Client: The target is a DUF3572 domain-containing protein from unclassified Alphaproteobacteria, and the binder is a nanobody; each chain is numbered sequentially from its first residue.
Target sequence: MILKNPIIPSDTAETIALRALAYVVGRDTALKQLIAQTGVAPSSLHERASDPALLAGVLDFLFSNETFLVDFCEIEGFSPDNLDHVRQALSGAPTDW
Starting binder sequence: QVQLVESGGGLVQAGGSLRLSCTASGRNLGLYDVAWFRQAPGKERDRVSAIGSTKGGTWYHDSVKGRFTISRDNAKNTVYLQMNSLKPEDTAVYYCAARSLLGPSSSDDTAYWGQGTQVTVSS

Predicted structure:
């Protein structure tokens, strides 16, 4: 895990985002808020765990929920700025719409 | 589950400006990709501009680059389209649509659409 390097390969970014997904699904309060704010079906979290769009959405949820963001960053040894670089490596502007 | 309401349309002279608003209820729009589409009579609906969820970027159709600016205000749960230097060919019904990256699928059937707001640009 590269904490001081702002350039992150996409497969490394997907691995870090998977840890964010695991963090959220492992905490009832975070999972309930994710579902409430996004409408995600819990089965989709399992089935789409390798989907970069889903992983980007999980990171965006953390950025919108500071308590969870700070807690996740402390657990993983990240700064929020480093996690922002992870998010940018996953997807850019919406293009498939 | 997400209700989108567009506002800000109207009649304006060529060269004028309008700001469209797309306000959501029910869900946090900051976790959605939002796009503006427009449809002129007898034409197909075209994507005009898009803004990603909170950390995503923006996109503009070439015909509106430099004239239109998309932005969001998450405190108001609203996405804006600032339209400057309007031309008669910008005349259309403008729709906002929102899609969560986390929805049950990434298909168009998970998108929420507003009912549209008319923009008319007279010469």
């Amino acid at each position: 895990m590269i904490l001081k390097n702002p350039i992150i390969p996409s497969d490394t970014a997907e691995t870090i985002a998977l840890r964010a997904l695991a963090y959220v699904v492992g905490r009832d309060t975070a999972l309930k808020q994710l579902i409430a704010q996004t409408g995600v079906a819990p089965s989709s979290l399992h089935e789409r765990a390798s989907d970069p769009a889903l992983l980007a959405g999980v990171l965006d949820f953390l950025f919108s929920n500071e308590t969870f963001l700070v807690d996740f960053c402390e657990i993983e040894g990240f700064s929020p700025d480093n996690l922002d670089h992870v998010r940018q490596a996953l997807s850019g502007a919406p293009t498939d719409w | 589950q997400v209700q989108l309401v567009e506002s800000g349309g109207g009649l304006v002279q060529a060269g004028g400006s309008l700001r469209l608003s797309c306000t959501a209820s029910g869900r946090n729009l900051g976790l959605y990709d939002v796009a503006w589409f427009r449809q002129a009579p007898g034409k197909e609906r075209d994507r005009v501009s898009a803004i990603g969820s909170t950390k995503g970027g923006t996109w503009y159709h070439d015909s509106v680059k430099g004239r239109f600016t998309i932005s969001r205000d998450n405190a108001k749960n609203t996405v804006y389209l600032q339209m400057n230097s309007l031309k008669p060919e910008d005349t259309a019904v403008y729709y906002c649509a929102a899609r969560s990256l986390l929805g049950p699928s990434s298909s168009d059937d998970t998108a929420y659409w507003g009912q549209g707001t008319q923009v008319t640009v007279s010469s």
Every structure and every binding effect discussed here is computed, not measured. The first design changes G to D at position 103, in CDR3. How does it compare with the starting binder?

Consultant: Predicted affinity is essentially unchanged, so the starting binder remains the incumbent. In the incumbent, the backbone of binder G103 hydrogen-bonds to the target's R48. With D103 that bond is gone, and the new side chain only grazes the target's T38. Nearby, binder L31 loses its packing on Q37, D33 on P94 and L102 on L34. Those losses would suggest a weaker binder, so the contacts don't explain the level result.

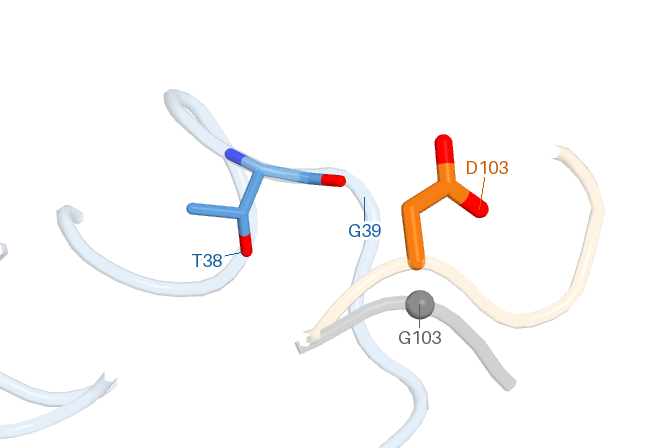
G to D at position 103, with the old side chain in gray, the new one in orange and the target's T38 and G39 in blue. The close-ups each come from a single predicted structure, whose polar contacts are dashed; only those that persist from model to model count as bonds in the text.

Client: Next, A to M at position 97, also in CDR3. What happens?

Consultant: The calculation shows no real preference, and the incumbent stays. A97 packs on the target's W97, and M97 does the same with a longer, still hydrophobic side chain. Meanwhile binder D33 no longer packs on P94, nor A111 on W97. The extra hydrophobic surface may roughly offset those losses.

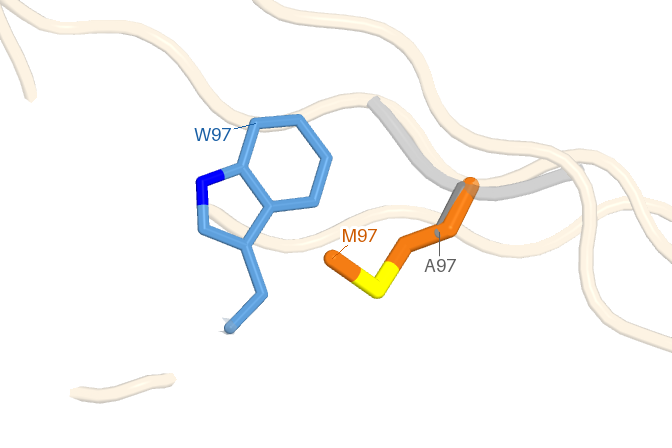
A to M at position 97, beside the target's W97.

Client: What about S to Y at position 100, further along CDR3?

Consultant: This edit is strongly disfavored by the calculation, and the incumbent is kept. S100 makes only slight contact with the target's T38. Y100 never settles into a reliable position in the model, so its contacts can't be read. A likely reason is size: a small side chain gives way to a large aromatic ring where the incumbent has only a light touch.

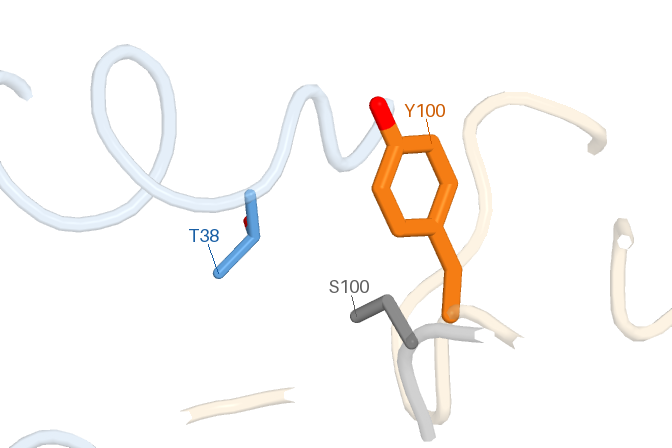
S to Y at position 100, near the target's T38.

Client: Now CDR1: L to I at position 31. Does so small a change matter?

Consultant: It does: the edit is predicted to diminish binding, and L31 stays in the incumbent. L31 packs on the target's Q37, T38, D60 and F61, whereas the model can't place I31 with confidence. Both side chains are hydrophobic and equal in size, but isoleucine branches closer to the backbone, so shape is the probable difference.

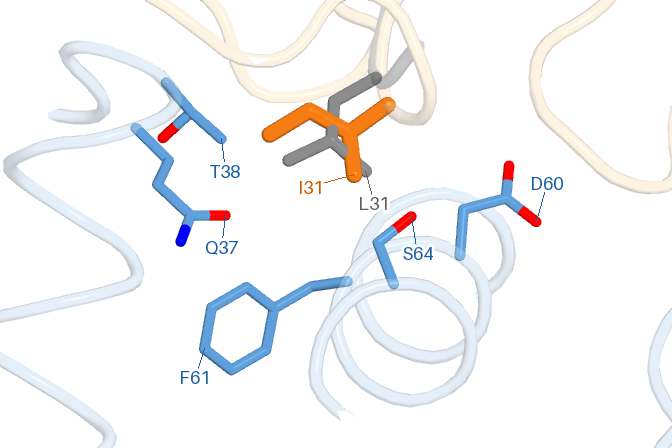
L to I at position 31, with the target's Q37, T38, D60, F61 and S64.

Client: And A to L at position 98, in CDR3?

Consultant: Predicted affinity decreases, leaving the incumbent in place. A98 just brushes the target's W97. One might expect leucine to add hydrophobic contact there, but the model finds no dependable placement for L98. The added bulk is probably hard to accommodate.

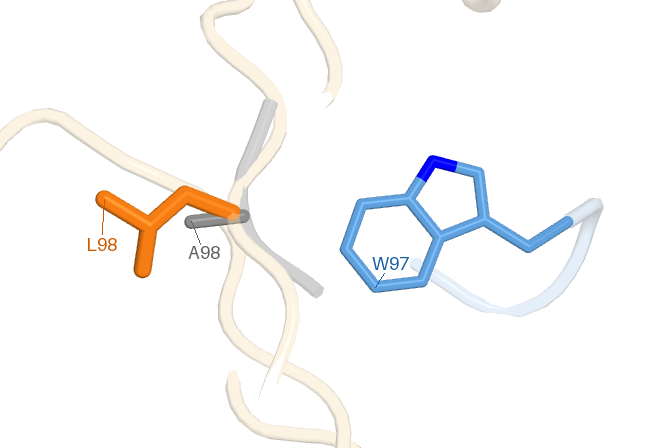
A to L at position 98, near the target's W97.

Client: The next design combines three edits: K to G at position 55 and G to S at position 57, both in CDR2, with G to D at position 103. How does the set do?

Consultant: The combination is disfavored by the calculation, and the incumbent is unchanged. K55 forms a salt bridge with the target's D84 and packs on F63 and R87; G57 lightly touches A93 and P94; G103 contributes its backbone hydrogen bond to R48. None of the three replacements is placed reliably. Since G to D at position 103 is roughly neutral alone, suspicion falls on the CDR2 pair. Glycine can't supply lysine's positive charge, but no design here separates position 55 from position 57.

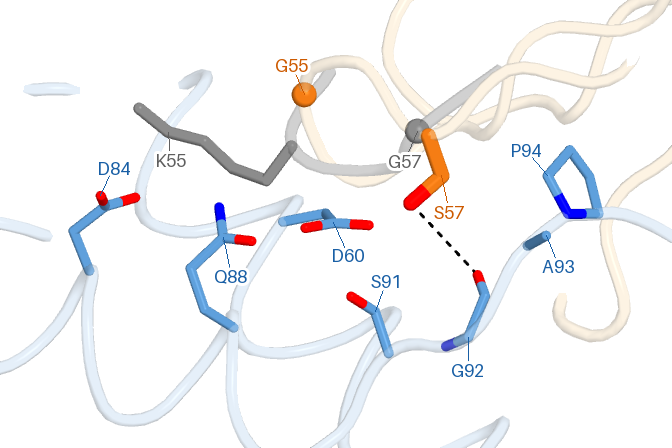
K to G at position 55 and G to S at position 57, with the target's D60, D84, Q88, S91, G92, A93 and P94.

Client: Another triple, this time all in CDR3: L to H at position 101, L to F at position 102 and D to A at position 108. What is the verdict?

Consultant: Together they are predicted to boost binding, and all three carry forward into a new incumbent. H101 keeps L101's backbone hydrogen bond to the target's R48 and its packing on A53 and G57, while its side chain adds a hydrogen bond to the backbone of A53. F102 keeps L102's packing on L34, T38, V40, L54 and G57, reaches L45 and V58 as well, and gains a backbone hydrogen bond to R48. D108 only skims W97, and A108 has no lasting contact. The larger aromatic side chain plausibly suits this mostly hydrophobic patch, but this design alone can't divide the credit.

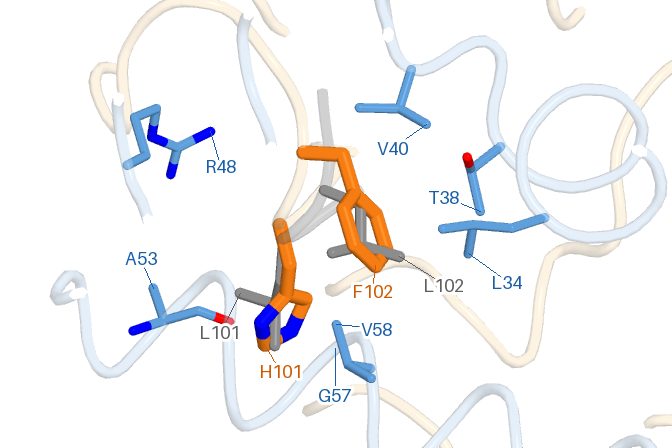
L to F at position 102 and L to H at position 101, with the target's L34, T38, V40, R48, A53, G57 and V58.

Client: On that incumbent, what does Y to F at position 32, in CDR1, do?

Consultant: Predicted affinity increases, and F32 joins the incumbent. Y32 has only marginal contact with the target's Q37 and T38; F32 packs properly on T38. Binder R27 also gains packing on G39. The edit removes just a hydroxyl, so the less polar ring may simply be more comfortable against the target here.

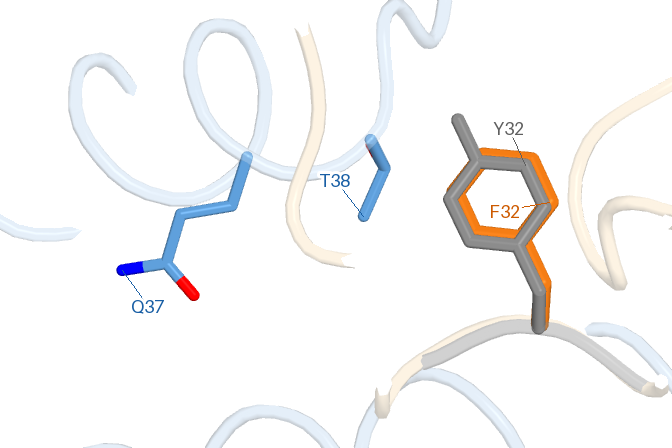
Y to F at position 32, beside the target's Q37 and T38.

Client: Staying in CDR1, how about N to R at position 28?

Consultant: The calculation disfavors it, so N28 is retained. N28 shares a backbone-to-backbone hydrogen bond with the target's Q37, and its side chain also hydrogen-bonds to and packs on that residue. R28 keeps the side-chain contacts and adds a hydrogen bond to the backbone of S64, but the backbone-to-backbone bond disappears, as does R27's packing on G39. The longer, charged side chain apparently doesn't repay what it displaces.

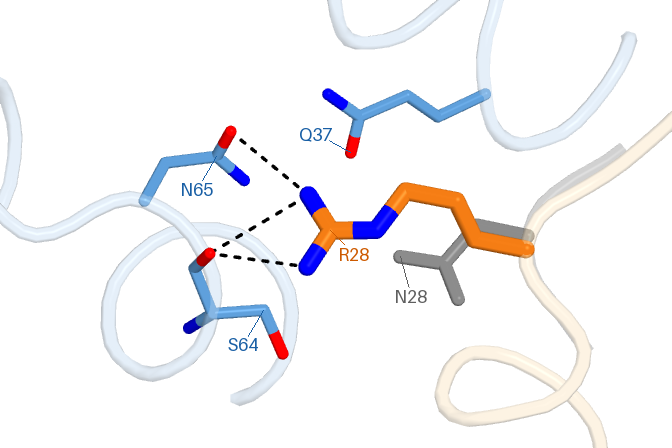
N to R at position 28, with the target's Q37, S64 and N65.

Client: And G to N at position 26, at the start of CDR1?

Consultant: This one is favored by the calculation, and N26 becomes part of the incumbent. The contacts don't say why. G26 and N26 both graze the target's A36, and the only other listed change is a loss: binder W59 stops packing on T95. The benefit is best treated as a prediction without a visible cause.

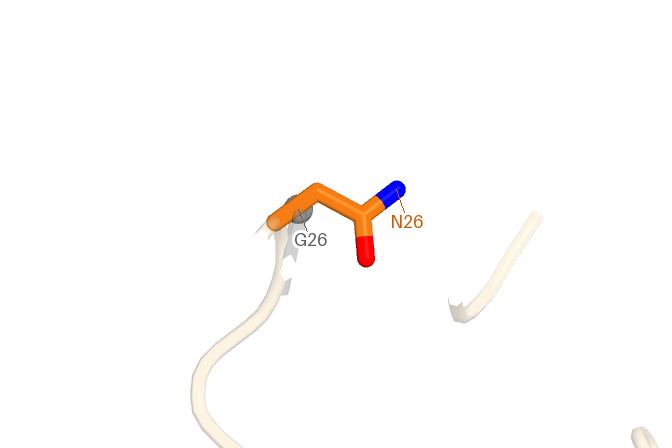
G to N at position 26, where no target residue is close enough to be drawn.

Client: Back in CDR3, what becomes of binding when R changes to M at position 99?

Consultant: Very little: predicted affinity holds about level, and the incumbent keeps R99. R99 makes a salt bridge with the target's D96 and packs on W97. M99 has no charge, so the salt bridge goes, but the packing on W97 remains. That hydrophobic contact may account for much of what this position contributes.

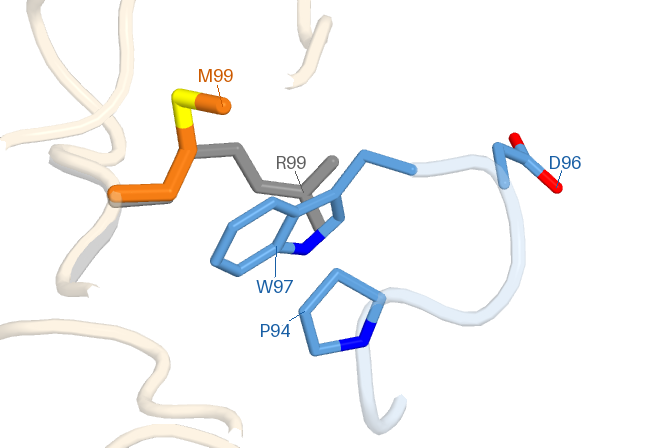
R to M at position 99, with the target's P94, D96 and W97.

Client: S to V at position 105, also in CDR3?

Consultant: No meaningful change is predicted, and the incumbent stands. S105 packs on the target's R48, while V105 has no stable contact with the target at all. Losing that touch seems to cost little, so it is probably a minor part of the interface.

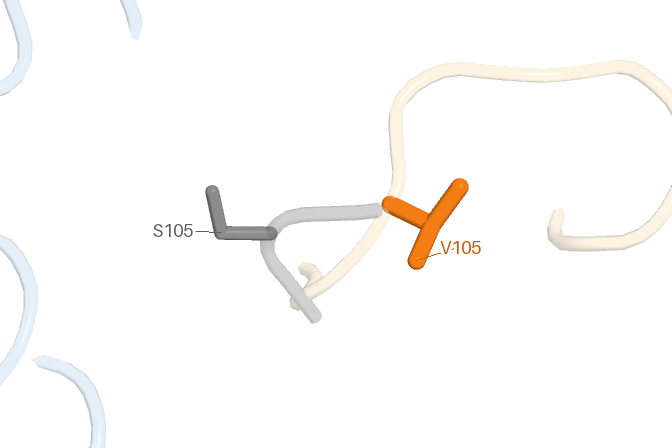
S to V at position 105, with the old binder laid onto the new pose and no target residue close enough to be drawn.

Client: Position 102 comes up again, now F to I. What does the calculation say?

Consultant: It predicts a large drop in binding, and F102 stays. I102 still packs on the target's L34, T38, V40, L54 and G57, but loses L45, V58 and the backbone hydrogen bond to R48. Neighboring H101 also loses its hydrogen bond to the backbone of A53 and its packing on G57. Isoleucine is hydrophobic too, but smaller than phenylalanine and not aromatic, so it probably fills this patch less fully.

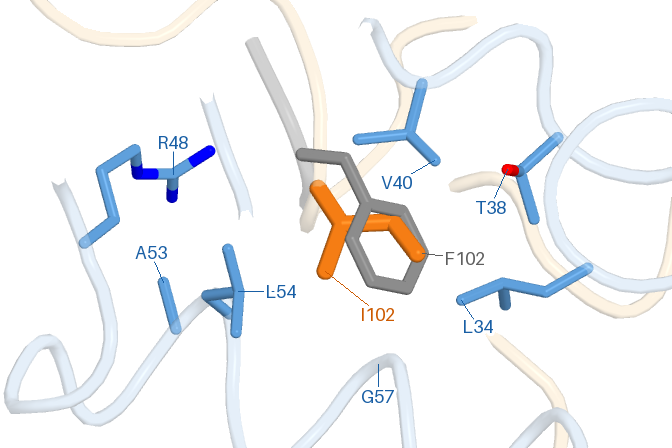
F to I at position 102, with the target's L34, T38, V40, R48, A53, L54 and G57.

Client: And S to R at position 105, in place of the valine considered earlier?

Consultant: Again predicted affinity barely moves, and S105 remains in the incumbent. R105 makes only faint contact with the target's R48 and A53, where S105 packs on R48. Elsewhere, binder W59 regains its packing on T95. An arginine facing the target's own positively charged R48 has little obvious to gain.

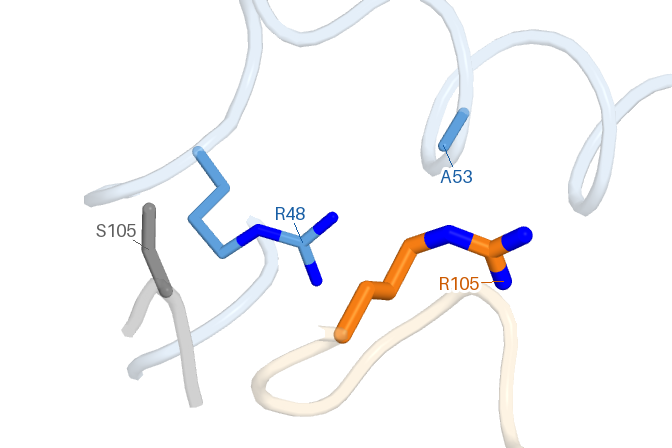
S to R at position 105, with the old binder laid onto the new pose beside the target's R48 and A53.

Client: What follows from R to N at position 27, in CDR1?

Consultant: Binding is predicted to diminish sharply, so the incumbent holds on to R27. The R27 side chain hydrogen-bonds to the backbone of the target's A36 and packs on Q37, T38 and G39. N27 merely grazes all four residues. Asparagine is polar but much shorter and uncharged, which likely leaves it unable to replace arginine's reach.

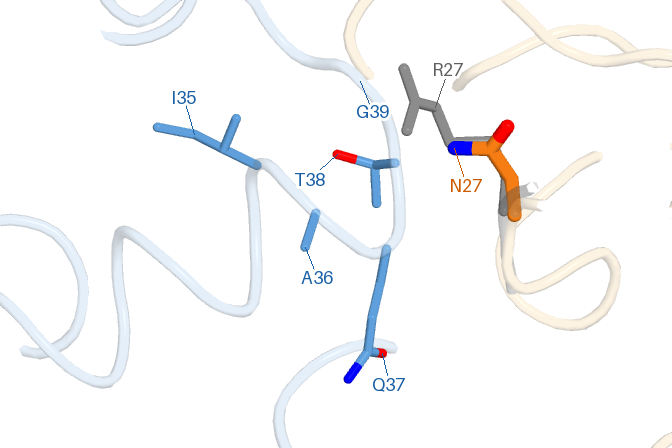
R to N at position 27, with the target's I35, A36, Q37, T38 and G39.

Client: F to L at position 102 would put back the residue the starting binder has there. How does it fare beside H101 and A108?

Consultant: Predicted affinity decreases, though less severely than with isoleucine, and F102 is kept. L102 retains the backbone hydrogen bond to the target's R48 and the packing on L34, T38, V40, L54 and G57. What it gives up is contact with L45 and V58, the same two residues isoleucine fails to reach. This isolates position 102 and supports the view that the larger aromatic ring is worth having.

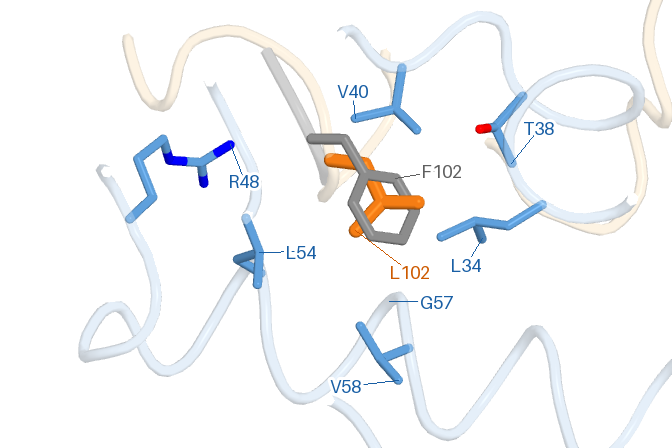
F to L at position 102, with the target's L34, T38, V40, R48, L54, G57 and V58.

Client: In CDR2, what does T to G at position 54 do?

Consultant: It is predicted to boost binding, and G54 enters the incumbent. T54 lightly touches the target's D60 and S64; G54 touches only D60. Binder W59 once more packs on T95, which may help, although the same regained contact accompanies no gain with R105. The contacts therefore give only a partial explanation.

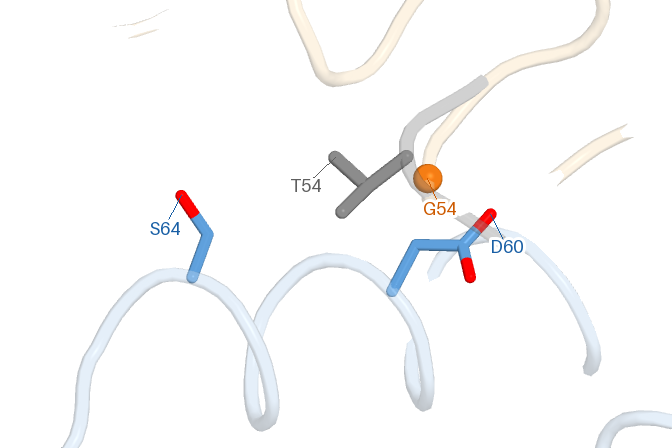
T to G at position 54, near the target's D60 and S64.

Client: And S to R at position 106, in CDR3?

Consultant: The calculation rates it about even with the incumbent, which is left as it is. S106 has no lasting contact with the target, whereas R106 packs on A53 and forms a salt bridge with D96. Binder R99 already pairs with D96 in the incumbent, so a second positive charge may add little.

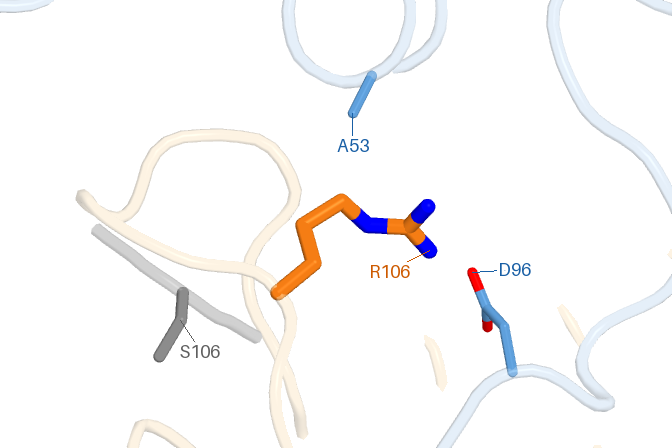
S to R at position 106, with the old binder laid onto the new pose beside the target's A53 and D96.

Client: Which design is the overall best, then?

Consultant: It is the incumbent carrying N26, F32, G54, H101, F102 and A108, with a much higher predicted affinity than the starting binder.
Final binder sequence: QVQLVESGGGLVQAGGSLRLSCTASNRNLGLFDVAWFRQAPGKERDRVSAIGSGKGGTWYHDSVKGRFTISRDNAKNTVYLQMNSLKPEDTAVYYCAARSHFGPSSSADTAYWGQGTQVTVSS

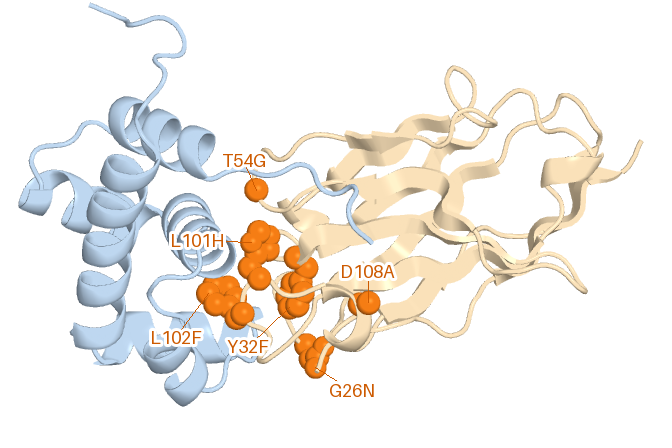
The whole final complex, with the target in pale blue, the binder in pale orange and the side chains that differ from the start as orange spheres.

Client: What does this target want from a binder?

Consultant: Above all, the predictions favor a large aromatic side chain at position 102, set against the target's L34, T38, V40, L45, L54, G57 and V58. Phenylalanine outranks both leucine and isoleucine there. H101 and A108 arrive alongside it, so their separate value is unknown.

In CDR1, the predictions favor a long, positively charged arginine at position 27, reaching the backbone of A36; asparagine at position 28, bonded to Q37; leucine at position 31, packed among Q37, T38, D60 and F61; and a ring without a hydroxyl at position 32, against T38. Asparagine at position 26 and glycine at position 54 are also favored, for reasons the contacts leave largely open.

The target's W97 offers a hydrophobic surface. Alanine or methionine serves about equally well at position 97, as does arginine or methionine at position 99, so the salt bridge to D96 looks optional. Positions 103, 105 and 106 tolerate the single changes seen here without a predicted gain.

The predictions advise against bulk at positions 98 and 100, where leucine and tyrosine respectively fare poorly. They also give reason for caution about replacing K55, which pairs with D84, and G57 together, though which of the two matters more remains unresolved.